# Shaping an antibody Fv against a winged helix-turn-helix protein

The binder covers a mixed surface on its target, a winged helix-turn-helix domain-containing protein from Pseudonocardiaceae. The site includes an N-terminal strand, a hydrophobic patch, a loop bearing proline and aspartate, and the C-terminal tail.

Target sequence: MTHTVRVHDRPVPLTRKEFELLTLLACHPGDVVGRRQILRQVWDDDDLTRSRTIDTHVNSLRRKLGSSDWVVTVRGVGFRLAEI

Starting Fv: VH: QVQLLESGGKLVKPGGSLRLSCAASGFTFSRFIMIWIRQAPGKGLEWISYISTGGFRKIYADSLMGRFTISRDNAKNSLYLQMNSLRTEDTAVYYCARRPSLLFKINDDPSDRGHWGQGTLVTVSS VL: DIVMTQSPLSLPVTPGEPASISCRSSQSLQFGDGYNLLEWYLQKPGQSPQLLIYLASYRASGVPDRFSGSGSGTDFTLKISRVEAEDAGVYYCMQALSSRRTFGGGTKVEIK

Numbering runs sequentially along each chain. Binder residues are marked VH or VL, and all others belong to the target. Structures and outcomes alike are computed, with no experiment to confirm them.

At the start, CDR-H2 meets the target's Pro29–Asp31 loop and Glu83, while CDR-H3 lies against Phe19, Leu22 and Trp70. Each candidate is compared with the parent sequence, the best design so far, and only substitutions that improve on it carry forward.

## 1. What does VH L102V do?

Predicted affinity is essentially unchanged. In CDR-H3, leucine only grazes His8 and valine finds no steady partner, so shortening this side chain appears to cost little.

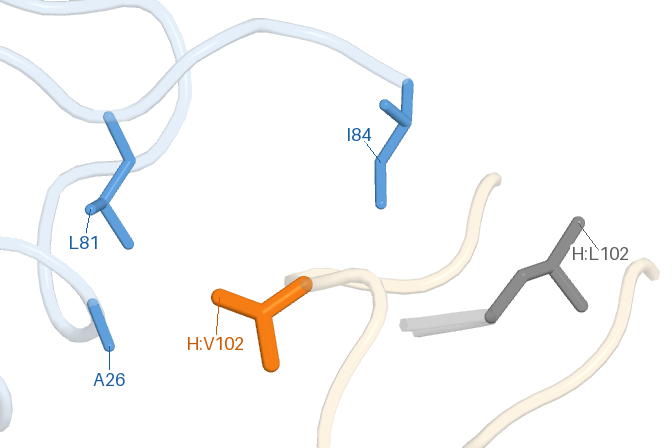
VH L102V near target Ala26, Leu81 and Ile84, with the old binder overlaid on the new pose, the old side chain gray, the new one orange and target residues blue. Only one of the repeated predictions is pictured each time, with dashes for its possible hydrogen bonds; the discussion ignores those that don't recur across predictions.

## 2. How does VH L102Q fare?

This candidate ranks about level with the parent sequence. Glutamine trades a faint touch on His8 for faint ones on Ala26, Pro29 and Ile84. The position seems to tolerate polar and hydrophobic side chains alike.

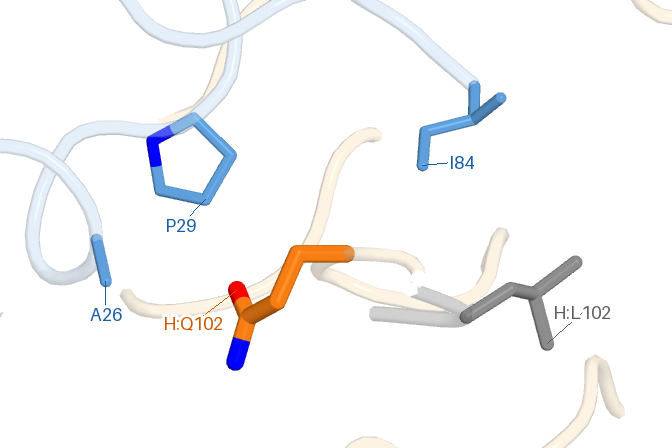
VH L102Q with target Ala26, Pro29 and Ile84.

## 3. What follows from VH F56Y?

Predicted binding stays about the same. Either ring rests against Asp31 from CDR-H2, and tyrosine's hydroxyl adds no hydrogen bond to the target.

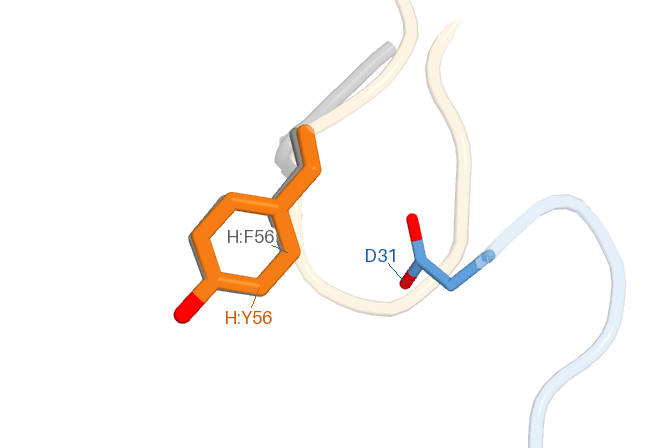
VH F56Y beside target Asp31.

## 4. What is the effect of VH T53S?

Predicted affinity increases greatly, and this candidate becomes the parent sequence. Serine keeps threonine's contacts in CDR-H2, lying against Pro29 and hydrogen bonding to its backbone and to Asp31. Elsewhere, His8 gains a hydrogen bond from VL Tyr54 and loses contact with VL Tyr35.

Dropping a methyl group while keeping the hydroxyl may ease a tight fit, though the unchanged local contacts do not explain so large a gain.

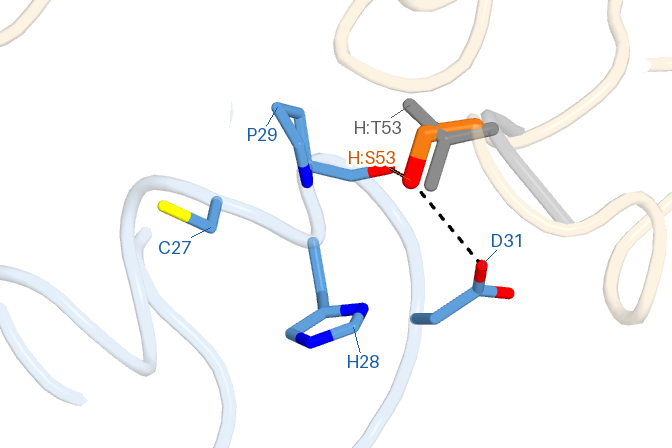
VH T53S with target Cys27, His28, Pro29 and Asp31.

## 5. What happens when VH R31V and L103D join VL L37Y and R101V?

The candidate is a poorer predicted binder and adopts a different pose. VH Leu103 lies against Trp70 and Ile84 and shares a backbone hydrogen bond with His8, whereas aspartate holds no steady contact. VH Val31 bonds through its backbone to Arg40, replacing light touches on Cys27 and Pro29. VL Tyr37 meets Arg36 and Leu48 instead of Ile84, and VL Val101 loses arginine's slight contact with the tail.

Placing a charge against the hydrophobic patch is a plausible cause, but no substitution is tested alone.

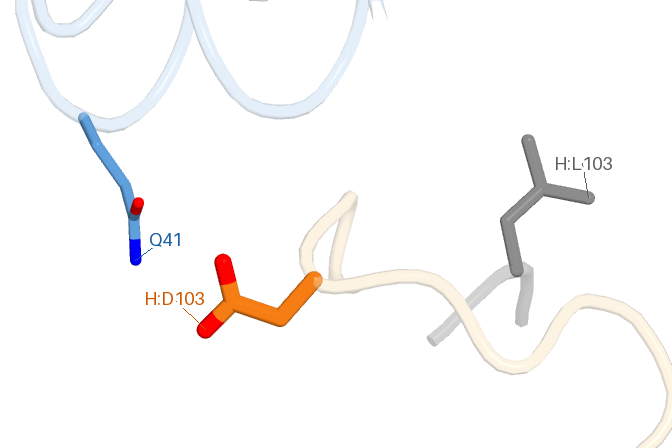
VH L103D with target Gln41, the old binder overlaid on the new pose.

## 6. How does VH S101R compare?

It is predicted to bind more tightly and becomes the parent sequence. Serine at this CDR-H3 position has no steady partner, while arginine just reaches Ala26. VH Ser53 also gains contact with His28, and VH Phe104 with Ala26, so the benefit may come indirectly from how the loops settle.

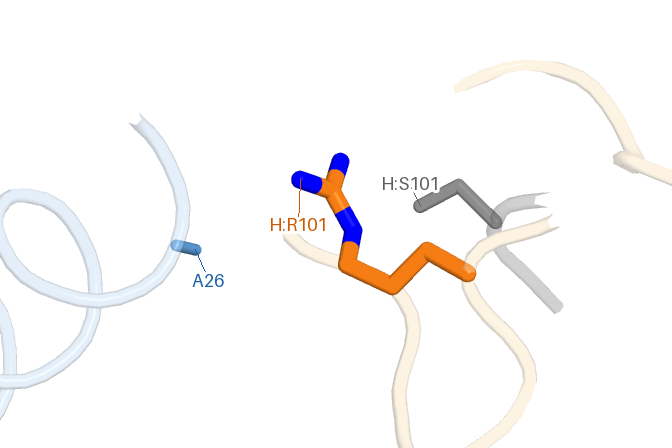
VH S101R beside target Ala26.

## 7. What does VH R31D change?

Predicted affinity decreases sharply. Arginine in CDR-H1 rests against Cys27, but aspartate only brushes Cys27 and Pro29. VH Arg99 also loses its hydrogen bond to the Ile84 backbone. Shorter reach, reversed charge or both may be responsible.

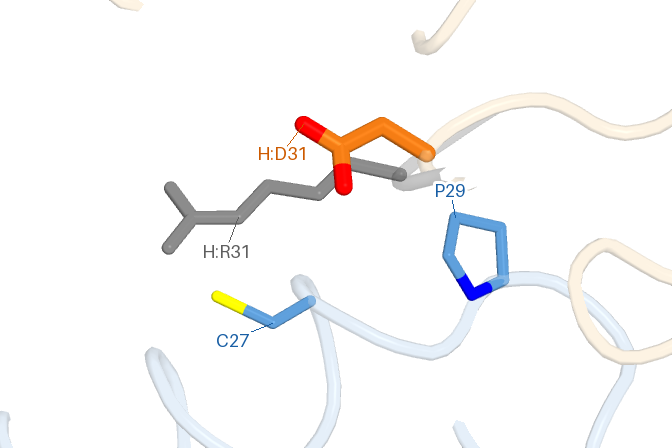
VH R31D with target Cys27 and Pro29.

## 8. Where does VH S53Y rank?

It ranks far worse than the parent sequence. Tyrosine lies against His28, Pro29 and Asp31 and keeps the backbone pairing with Pro29, but serine's side-chain hydrogen bonds to Pro29 and Asp31 disappear. Serine, threonine and tyrosine all carry a hydroxyl, so its placement and the bulk around it probably make the difference.

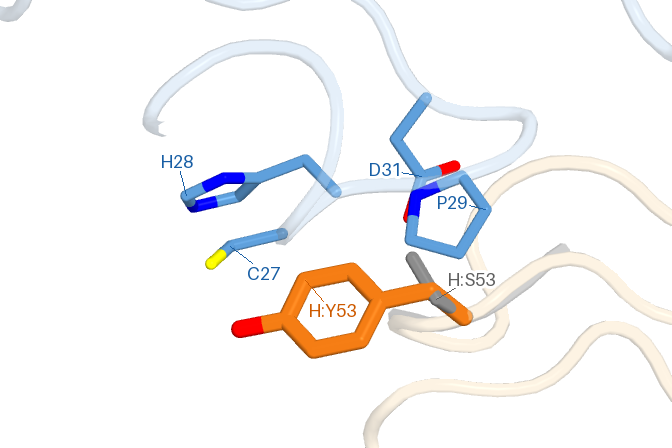
VH S53Y with target Cys27, His28, Pro29 and Asp31.

## 9. What does VH F56Y do in the current parent sequence?

Predicted affinity again holds steady. Tyrosine sits against Asp31 as phenylalanine does, and an added contact between VL Leu55 and His8 brings no evident benefit.

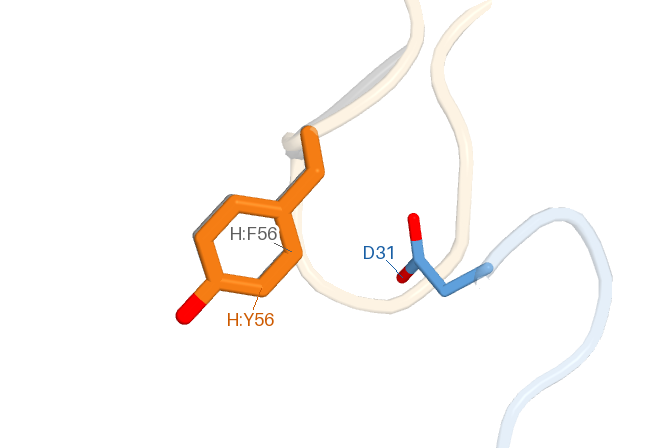
VH F56Y next to target Asp31.

## 10. How do VH F56K, R57K, R99V and D112E fare together?

The combination is superior by the score, and all four substitutions enter the parent sequence. In CDR-H2, VH Lys56 keeps the contact with Asp31, and VH Lys57 preserves the salt bridge to Glu83. In CDR-H3, VH Val99 gives up arginine's packing and hydrogen bond with Ile84, while VH position 112 has no steady target contact before or after.

Lysine beside acidic Asp31 may improve the charge match, but the gain cannot be assigned to any one change.

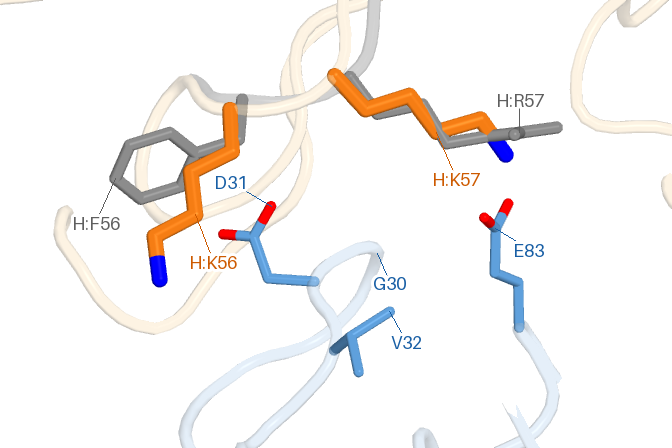
VH R57K and F56K with target Gly30, Asp31, Val32 and Glu83.

## 11. What comes of VH Y50W?

The ranking hardly moves. Like tyrosine at this CDR-H2 position, tryptophan lies against Glu83 and hydrogen bonds to it, and it also reaches Gly30. That addition may be offset as VH Lys57 loses its salt bridge and VH Asn107 its contact with Phe19.

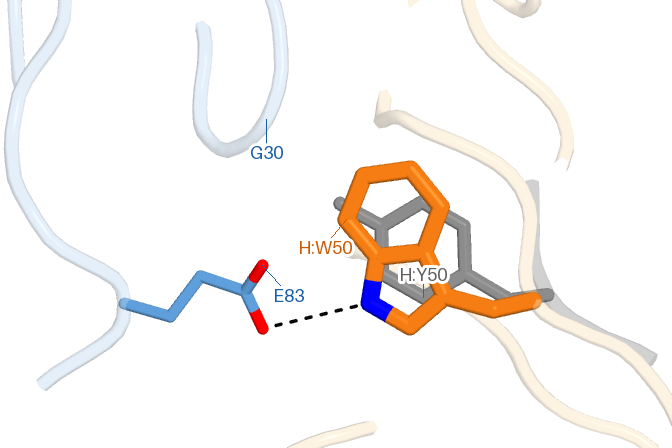
VH Y50W with target Gly30 and Glu83.

## 12. What is the result of VH L103W?

The candidate is predicted to bind more weakly. Tryptophan keeps leucine's packing against Trp70 and Ile84 and its backbone bond to His8, but exchanges Val7 for Leu65 and loses the backbone bond to Ile84. Neighboring VH Phe104 also parts from Trp70. The larger ring probably disturbs the fit of CDR-H3, suggesting that shape matters here as well as hydrophobicity.

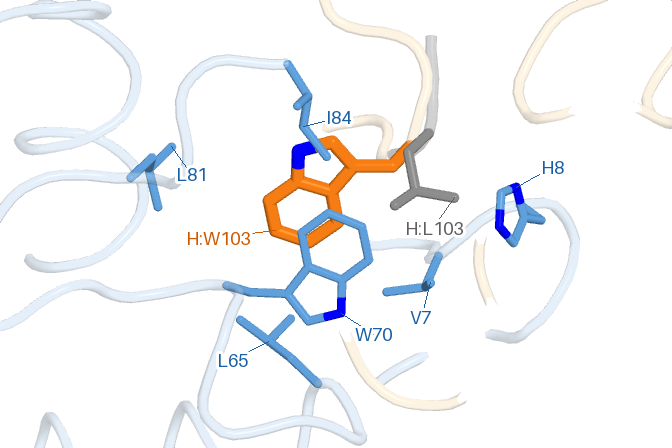
VH L103W with target Val7, His8, Leu65, Trp70, Leu81 and Ile84.

## 13. How does the design respond to VH I106T?

Its predicted affinity decreases. Isoleucine in CDR-H3 rests on Phe19, whereas the smaller, more polar threonine has no steady contact. VH Asn107 also loses its hydrogen bonds to Thr4, so hydrophobic packing may help hold the loop along the target's strand.

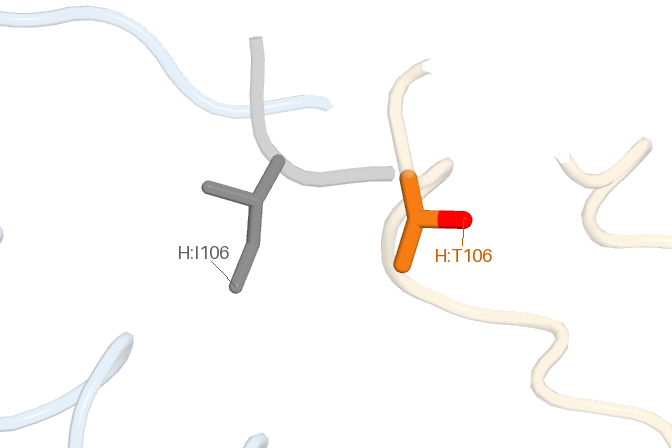
VH I106T, with the old binder overlaid on the new pose and no target residue drawn.

## 14. What happens with VH Y50V?

This candidate is inferior by the score. Valine loses both tyrosine's packing against Glu83 and its hydrogen bond. Since tryptophan supplies both and is tolerated, the position seems to favor a large ring bearing a hydrogen-bond donor.

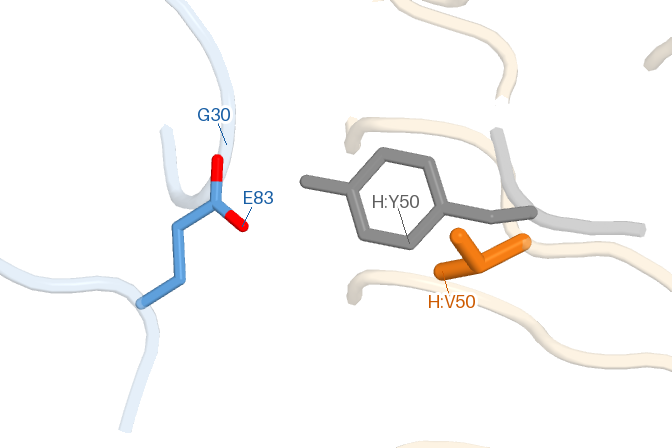
VH Y50V with target Gly30 and Glu83.

## 15. What does VL R101F do?

It ranks worse than the parent sequence. Arginine in CDR-L3 grazes Glu83, while phenylalanine finds no steady partner. New contacts from VH Arg101 to Ala26 and Ile84 do not make up the difference. Losing positive charge near the acidic tail may matter, though the contacts explain little.

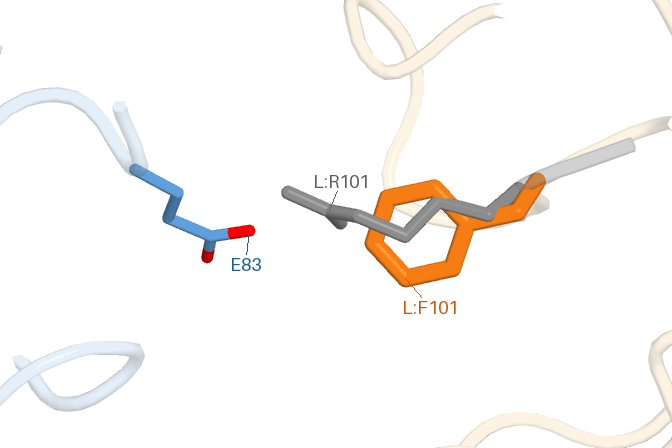
VL R101F beside target Glu83.

## The resulting design and what the target wants

Candidate 10 is the best overall and a far better predicted binder than the starting Fv. It carries VH T53S, F56K, R57K, R99V, S101R and D112E, with VL unchanged.

Final sequence: VH: QVQLLESGGKLVKPGGSLRLSCAASGFTFSRFIMIWIRQAPGKGLEWISYISSGGKKKIYADSLMGRFTISRDNAKNSLYLQMNSLRTEDTAVYYCARVPRLLFKINDDPSERGHWGQGTLVTVSS VL: DIVMTQSPLSLPVTPGEPASISCRSSQSLQFGDGYNLLEWYLQKPGQSPQLLIYLASYRASGVPDRFSGSGSGTDFTLKISRVEAEDAGVYYCMQALSSRRTFGGGTKVEIK

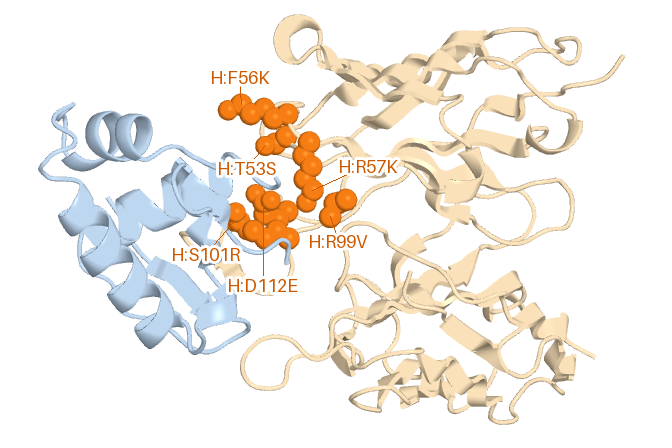
The final complex, with the target pale blue, the binder pale orange and side chains that differ from the start as orange spheres.

On the hydrophobic patch, the predictions favor nonpolar side chains of fitting size: VH Leu103 against Val7, Trp70 and Ile84, and VH Ile106 against Phe19. VH Phe104 and VL Phe31 also cover this surface, although neither is varied.

At the Pro29–Asp31 loop, they favor a small hydrogen-bonding residue, VH Ser53. Around Glu83, they favor tyrosine or tryptophan at VH position 50. Basic residues accompany the best result, with arginine preferred at VH positions 31 and 101 and VL position 101, while the lysines at VH positions 56 and 57 are supported only as part of a group. VH position 102 leaves room for variation.

The predictions argue against bulk at VH positions 53 and 103, aspartate at VH position 31 and possibly 103, smaller side chains that lose touch with Glu83 or Phe19, and phenylalanine in place of VL Arg101.